# Varying a minibinder against a SUKH-3 immunity protein

Target, a SUKH-3 immunity protein from Glycomyces (possibly a single domain of it): MPTGDRADYASGQPLSSEVVRTLQVFLAGDDPVCSALRAQIPFARVVGGCECGCPSVGLEVDHPLVGPAPSLASPVVLGSYDDGTHNLVLFTDDGYLSSLELGYVSDEVPTVWPDPAILVRTSLHR

Starting design, a 70-residue minibinder: NEERRRERQNERFLVQIELTLRLNAPGLSEERFQEVIREITEILAREPGSPELAREARRILREVLREAAQ

Structure prediction before any mutation:
């Protein structure tokens, strides 16, 4: 939904329910990384969007209010839908939630956040 | 620094490209995979963060996926 609303995303809006649900699904594990990142969710805000109009969001966590996850490589988690041609990737910076980004291959820009219930979590390690 | 942000944006986009290839073209040889990643990296480096170069990168990705499906 492009318009002058991009500034509102950049000014630190609350997470949408879809973003929160996605993070909860991605971070459901009992390990220390998931636990620490999940604890950050109440202190996270949307601080940017994609200029292309897709629903990717930049995230910022109030660092003084909650600690970082243990050192880890980014990305943390991948979820896929539409037979893997669309995916969501959770990126972190220095142990803090940093973005939740929609990857796509189509020429048409997706504008709708996927229902978290249809995401298939995957782990692509080398 | 804005240059650093654009470079990080490129790096994250390349992660997205890599993951898409691994999920949708798992039969690509490692040599072909690296060739595609190298080509896209060079395109994006011409103007970090460019929406138009990202669109070109997606076009290339679609071509590679189509070829791999044959």
């Amino acid at each position: 939904m492009p318009t002058g609303d991009r500034a509102d995303y950049a000014s630190g809006q609350p997470l949408s329910s879809e973003v929160v649900r996605t993070l909860q699904v991605f971070l459901a594990g009992d390990d220390p990384v998931c636990s620490a990142l999940r604890a950050q969710i109440p202190f996270a805000r949307v601080v940017g969007g994609c200029e292309c109009g897709c629903p990717s969001v930049g995230l910022e966590v109030d660092h003084p209010l909650v600690g970082p996850a243990p050192s880890l490589a980014s990305p943390v988690v991948l979820g896929s839908y539409d037979d893997g041609t669309h995916n969501l990737v959770l990126f972190t910076d220095d142990g803090y939630l940093s973005s939740l980004e929609l990857g796509y291959v189509s020429d048409e820009v997706p504008t709708v956040w996927p229902d978290p219930a249809i995401l298939v979590r995957t782990s692509l390690h080398r | 620094n804005e240059e650093r942000r654009r470079e990080r944006q490129n790096e994250r986009f390349l992660v997205q490209i890599e993951l898409t290839l691994r999920l949708n073209a798992p039969g690509l040889s490692e040599e072909r995979f690296q060739e595609v990643i190298r080509e896209i990296t060079e395109i994006l480096a011409r103007e970090p963060g460019s929406p138009e170069l990202a669109r070109e990168a997606r076009r290339i990705l679609r071509e590679v996926l189509r070829e791999a499906a044959q």

The site combines a surface of target strands, including Leu78, Val89, Phe91 and Glu101, with loops around Pro75, Gly84 and Tyr104 to Asp107. The binder meets it with its first and third helices.

All structures and binding changes here come from computation, not laboratory measurement. Each variant is built on and compared with the current lead, the best design so far.

## 1. Binder position 62

Q: What does valine in place of Arg62, in the third helix, do?

A: It is predicted to weaken binding greatly. Arginine lies against target Val105 and Asp107, hydrogen-bonding to the Val105 backbone and forming a salt bridge with Asp107. Valine, short and nonpolar, keeps only the packing on Val105. Binder Gln16 also loses its hydrogen bonds to the target backbone. The starting design remains the current lead.

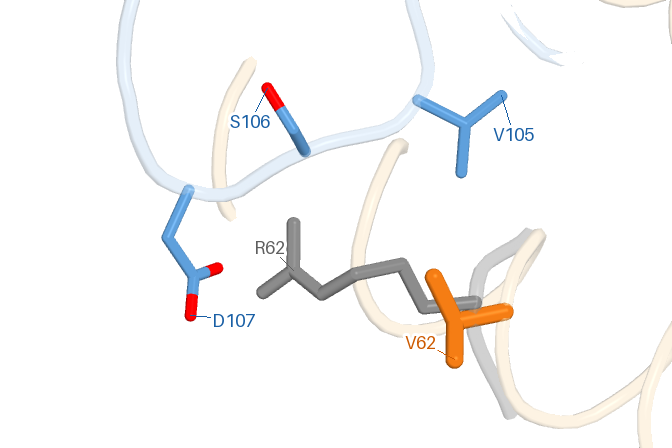
Valine in place of Arg62 beside target Val105, Ser106 and Asp107, with the old side chain gray, the new one orange and target residues blue. These views use one predicted model apiece and draw its polar contacts as dashes; the text goes by what most predictions agree on, which may be fewer bonds.

## 2. Binder position 8

Q: How does glutamate in place of Arg8, in the first helix, fare?

A: The substitution is computed to be unfavorable and is dropped. Arginine forms a salt bridge with target Asp93, whereas glutamate finds no lasting partner. Reversing the charge probably turns attraction into repulsion.

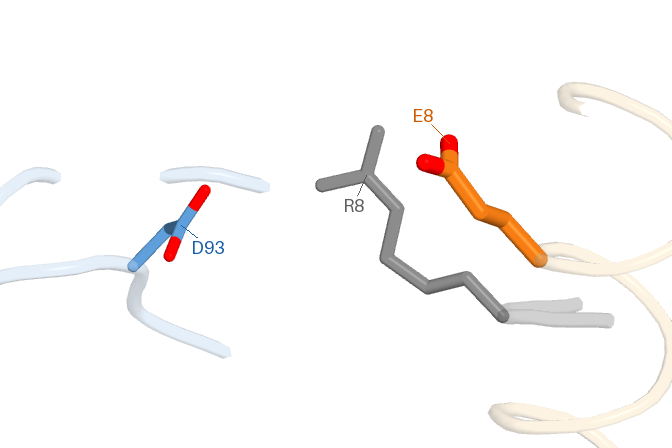
Glutamate in place of Arg8, with target Asp93.

## 3. Binder position 19

Q: What about phenylalanine in place of Leu19, in the first helix?

A: Predicted binding is about the same, so leucine stays. The ring keeps leucine's contacts with target Leu78 and Leu124 and also reaches Pro75. This hydrophobic patch seems to accept a larger side chain without rewarding it.

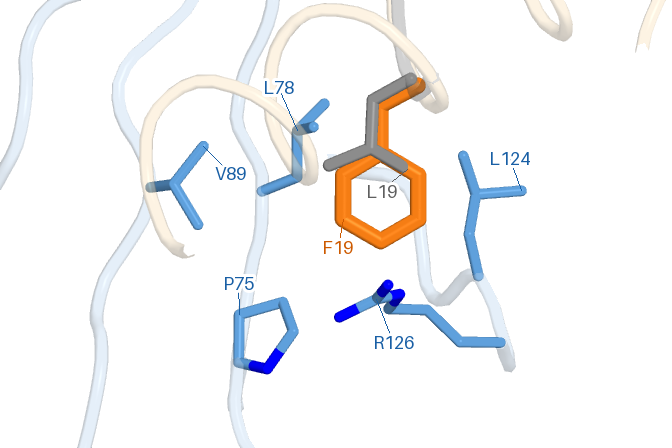
Phenylalanine in place of Leu19, among target Pro75, Leu78 and Leu124.

## 4. Binder position 19

Q: And lysine in place of Leu19?

A: This variant is predicted to bind far more weakly and is discarded. No reliable bound arrangement emerges, so its contacts cannot be read. A charge is probably costly to bury against target Leu78 and Leu124, where both leucine and phenylalanine fit.

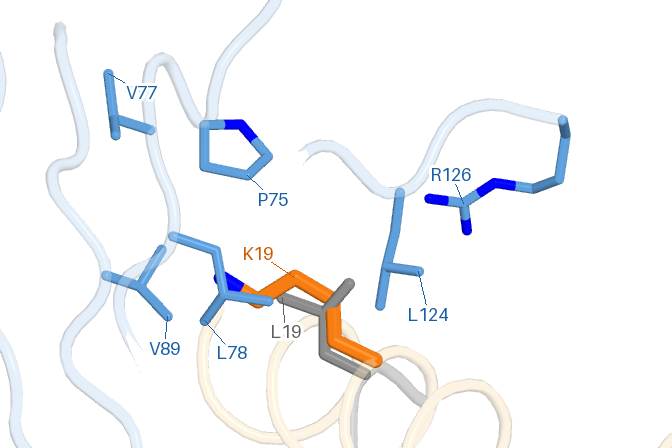
Lysine in place of Leu19, overlaid on the earlier design's pose near target Leu78 and Leu124.

## 5. Binder position 55

Q: What follows from leucine in place of Arg55, in the third helix?

A: It is predicted to diminish binding, and arginine is retained. Arg55 only grazes target Asp107, and leucine makes no stable contact. Binder Arg62 also stops packing against Asp107. Losing a positive charge near this acidic residue may matter, though such a marginal contact is weak evidence.

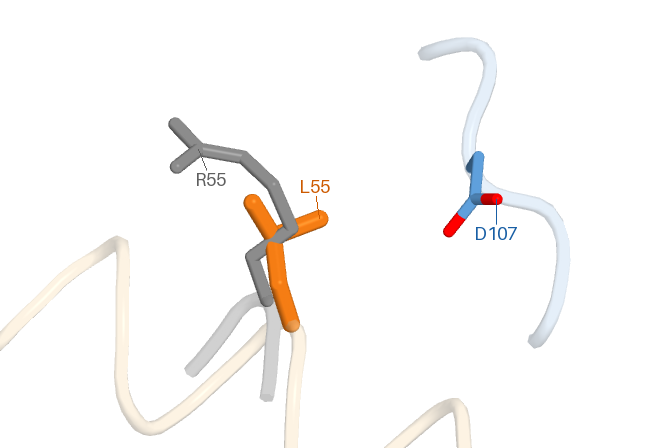
Leucine in place of Arg55, with target Asp107.

## 6. Binder position 16

Q: How does aspartate in place of Gln16, in the first helix, compare?

A: The variant is predicted to bind more weakly and is set aside. Glutamine rests on target Val89 and hydrogen-bonds to the backbone of Glu101 and Gly103. Aspartate merely touches Gly103. It is shorter and lacks an amide to donate hydrogen bonds, which likely makes it a poor partner for this strand.

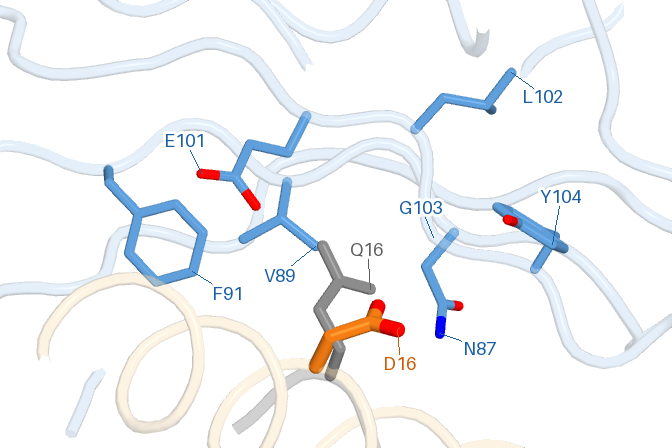
Aspartate in place of Gln16, near target Val89, Glu101 and Gly103.

## 7. Binder position 62

Q: What happens with glutamine in place of Arg62?

A: It is predicted to weaken binding, though less than valine, and is not kept. Glutamine preserves the packing and backbone hydrogen bond at target Val105, but a neutral hydrogen bond replaces the salt bridge to Asp107. A long polar side chain appears to do part of arginine's job.

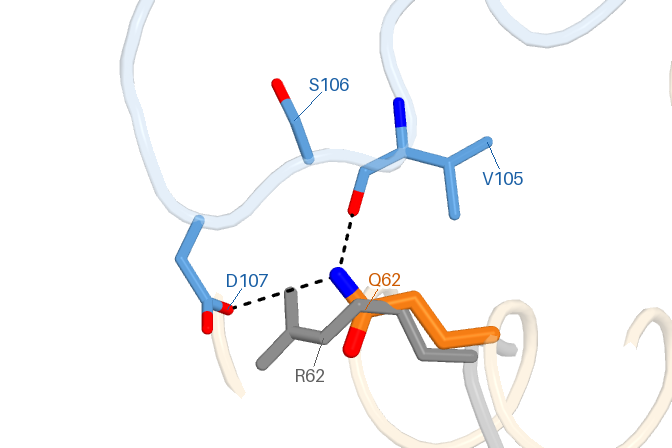
Glutamine in place of Arg62, beside target Val105 and Asp107.

## 8. Binder position 23

Q: What comes of tyrosine in place of Leu23, in the first helix?

A: Computed binding hardly changes, and the current lead stands. Tyrosine keeps leucine's contact with target Leu78 and extends to Thr122 and Leu124. Losses elsewhere, including binder Leu19's contact with Leu78, may offset that gain.

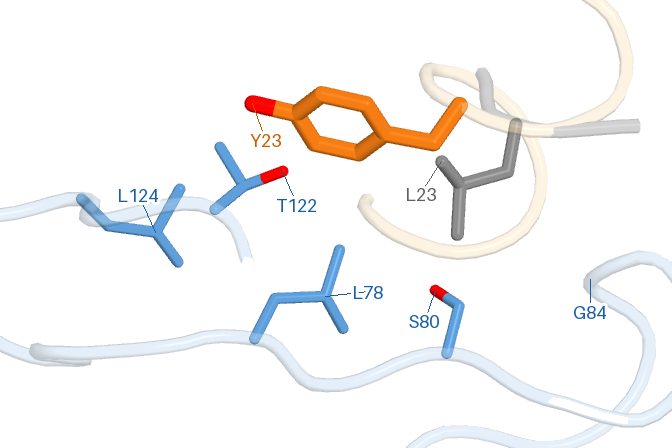
Tyrosine in place of Leu23, with target Leu78, Thr122 and Leu124.

## 9. Binder position 12

Q: What is the effect of leucine in place of Arg12, in the first helix?

A: The substitution is computed to be unfavorable, so Arg12 stays. Arginine lies on target Phe91 while its charged tip pairs with Asp93 and hydrogen-bonds to Ser98 and Ser99. Leucine keeps only the Phe91 contact, and binder Gln16 loses its bonds to the target backbone. Hydrophobic packing alone seems insufficient here.

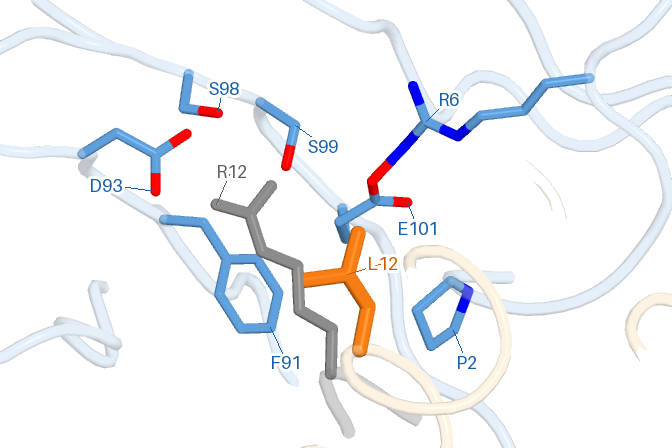
Leucine in place of Arg12, near target Phe91, Asp93, Ser98 and Ser99.

## 10. Binder position 24

Q: How does valine in place of Asn24, in the first helix, fare?

A: It is predicted to strengthen binding, and this variant becomes the current lead. Asparagine touches target Gly84 and hydrogen-bonds to its backbone. Valine gives up that bond but packs against both Gly84 and Thr85, and binder Leu23 now meets Gly84 too. A snug nonpolar fit may be worth more on this loop than a hydrogen bond that competes with water.

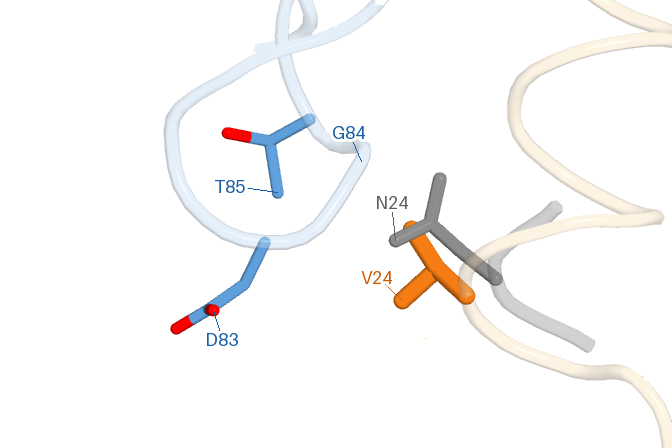
Valine in place of Asn24, beside target Asp83, Gly84 and Thr85.

## 11. Binder position 62

Q: What about asparagine in place of Arg62?

A: It is predicted to diminish binding sharply and is dropped. In the current lead, arginine lies along target Val105, Ser106 and Asp107 and bonds to the Val105 backbone, although the salt bridge is no longer seen. The variant yields no trustworthy pose. Asparagine may be too short to span this loop.

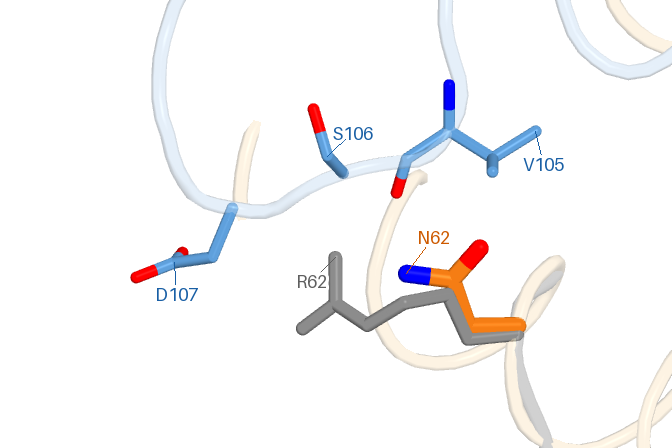
Asparagine in place of Arg62, overlaid on the earlier design's pose beside target Val105 to Asp107.

## 12. Binder position 3

Q: What does leucine in place of Glu3, early in the first helix, do?

A: It is predicted to boost binding and joins Val24 in the current lead. Neither side chain holds a contact with the target. Elsewhere, binder Leu19 and Leu23 lose contact with target Asn87 and Thr122, respectively. The contacts do not explain the gain.

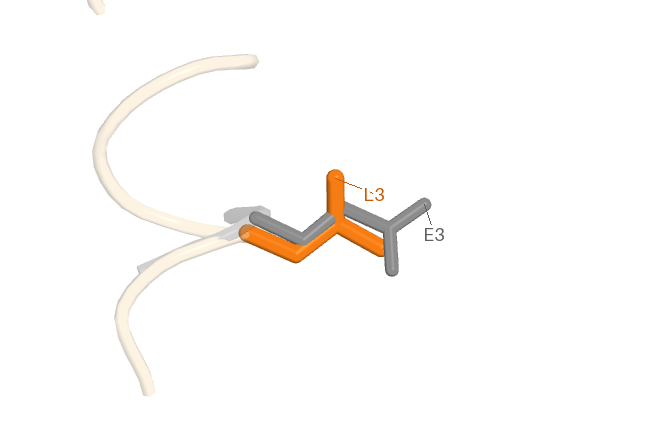
Leucine in place of Glu3, with no target residue close enough to draw.

## 13. Binder position 53

Q: How does methionine in place of Leu53, in the third helix, compare?

A: Predicted binding is essentially unchanged, and leucine is kept. Neither residue engages the target, so exchanging similar hydrophobic side chains plausibly leaves the interface undisturbed.

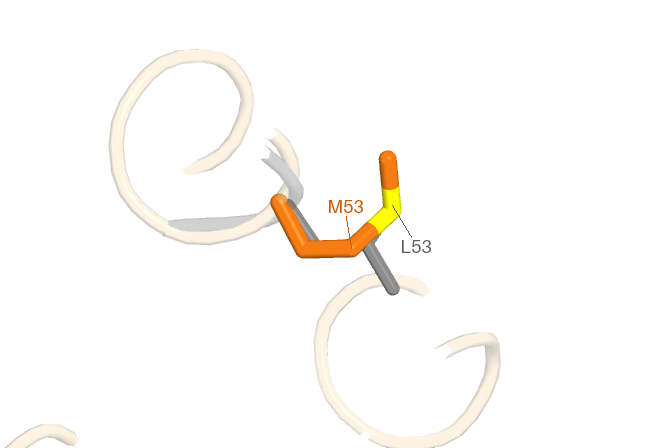
Methionine in place of Leu53, with no target residue near enough to show.

## 14. Binder position 60

Q: And valine in place of Ile60, in the same helix?

A: The substitution is computed to be roughly neutral and is not adopted. It trims a methyl group from a side chain that has no persistent target contact before or after.

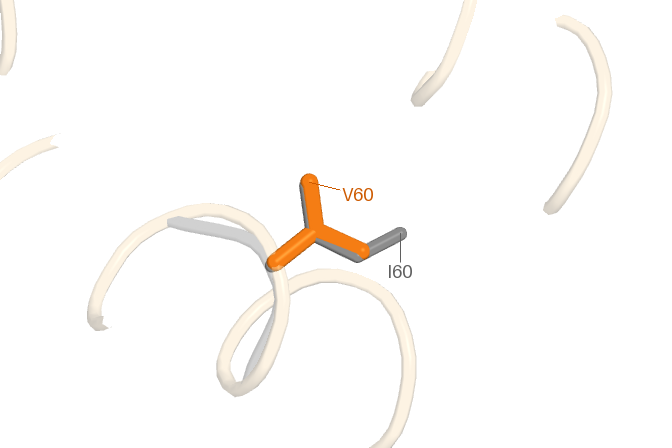
Valine in place of Ile60, with no target residue within drawing range.

## 15. Binder position 62

Q: What follows from tyrosine in place of Arg62?

A: The variant is predicted to bind much more weakly, leaving the current lead in place. No dependable pose is found. Tyrosine is large and can form hydrogen bonds, but its rigid ring probably cannot follow target Val105 to Asp107 as flexible arginine does.

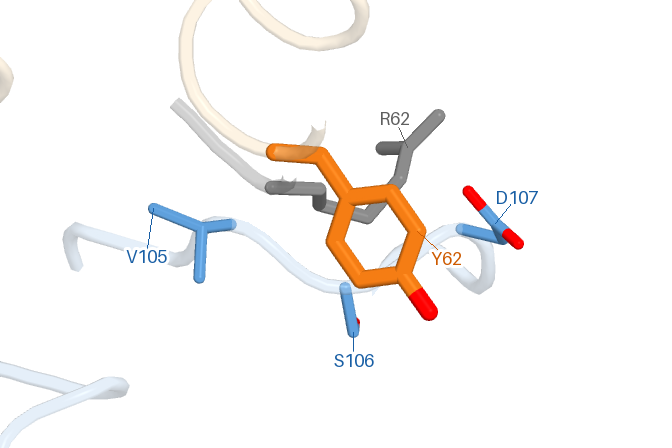
Tyrosine in place of Arg62, with target Val105, Ser106 and Asp107.

## 16. Binder position 12

Q: How does leucine in place of Arg12 fare alongside Leu3 and Val24?

A: It is computed to be strongly unfavorable and is discarded. Leucine again keeps target Phe91 but forfeits Asp93, Ser98 and Ser99, while binder Gln16 loses its packing and backbone bonds. A salt bridge gained between binder Glu18 and target Arg126 apparently does not compensate.

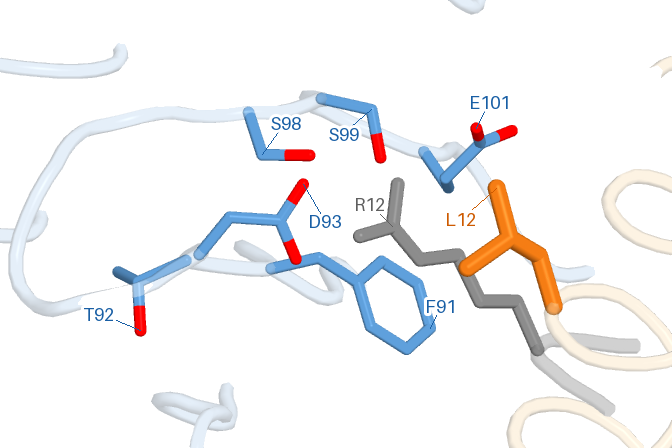
Leucine in place of Arg12, among target Phe91, Asp93, Ser98 and Ser99.

## 17. Binder position 58

Q: What happens with tyrosine in place of Arg58, in the third helix?

A: It is predicted to weaken binding greatly, so arginine remains. Arg58 packs against target Tyr104 and hydrogen-bonds to its side chain and backbone. Tyrosine retains only the packing, and binder Arg62 loses its bond to the target's Val105 backbone. The two arginines may work together to hold this loop.

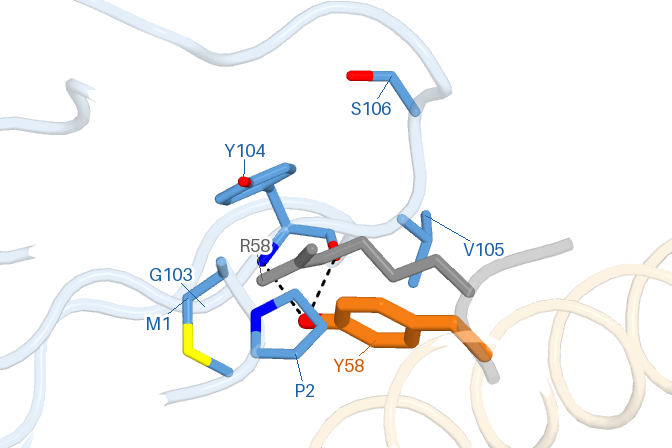
Tyrosine in place of Arg58, near target Tyr104 and Val105.

## 18. Binder position 12

Q: What about lysine in place of Arg12?

A: Predicted binding stays about level, and the current lead keeps arginine. Lysine preserves the packing on target Phe91 and the hydrogen bond to Ser99, loses Ser98, and forms its salt bridge with Glu101 instead of Asp93. Set against leucine, this suggests that a long, positive side chain matters more than which acid it meets.

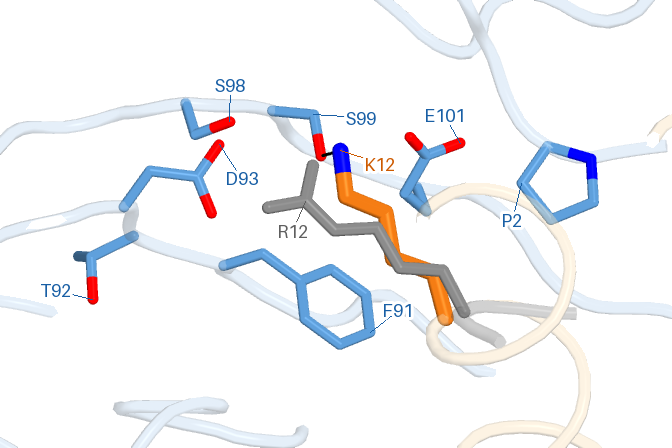
Lysine in place of Arg12, with target Phe91, Asp93, Ser99 and Glu101.

## 19. Binder position 62

Q: What does valine in place of Arg62 do alongside Leu3 and Val24?

A: It is again predicted to diminish binding greatly and is not carried forward. Valine touches target Val105 but loses the backbone hydrogen bond and the reach to Ser106 and Asp107. Since the current lead shows no salt bridge here, length and hydrogen bonding probably matter as well as charge.

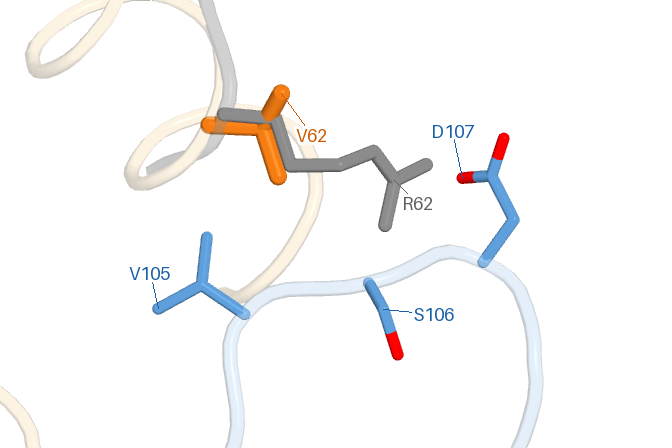
Valine in place of Arg62, next to target Val105, Ser106 and Asp107.

## The best design

The best design carries leucine in place of Glu3 and valine in place of Asn24. It is predicted to bind far more tightly than the start, with a confidently modelled interface.

Final sequence: NELRRRERQNERFLVQIELTLRLVAPGLSEERFQEVIREITEILAREPGSPELAREARRILREVLREAAQ

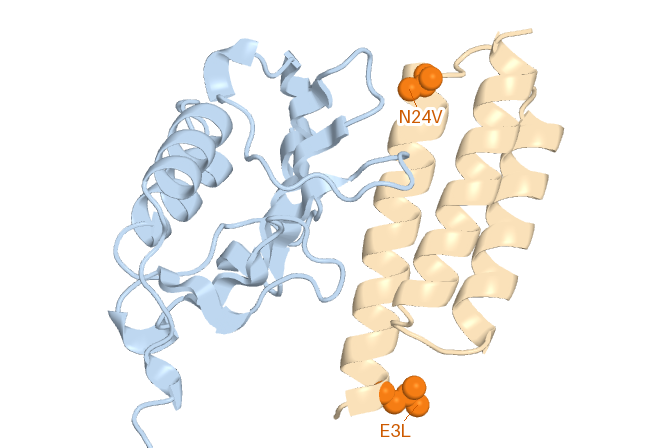
The whole final complex, with the target pale blue, the binder pale orange and side chains that differ from the start as orange spheres.

## What this target wants

The predictions favor positive side chains facing the target's acids: arginine at binder position 8 for Asp93, and arginine or lysine at 12, lying across Phe91. Glutamine at 16 suits the target backbone at Glu101 and Gly103. In the third helix, they favor arginines at 58 and 62 along target Tyr104 to Asp107, and keeping Arg55 nearby.

Between the polar contacts, they favor a hydrophobic residue at binder position 19 over target Leu78, and valine at 24 against Gly84 and Thr85. Aromatic rings at 19 or 23 are tolerated without gain. Leucine at 3 is favored for reasons the contacts leave open. Binder Val15, Thr20 and Leu61 also touch the target but are untested.

The predictions argue against acids at binder positions 8 or 16, lysine at 19, leucine at 12 or 55, tyrosine at 58, and every replacement tried at 62.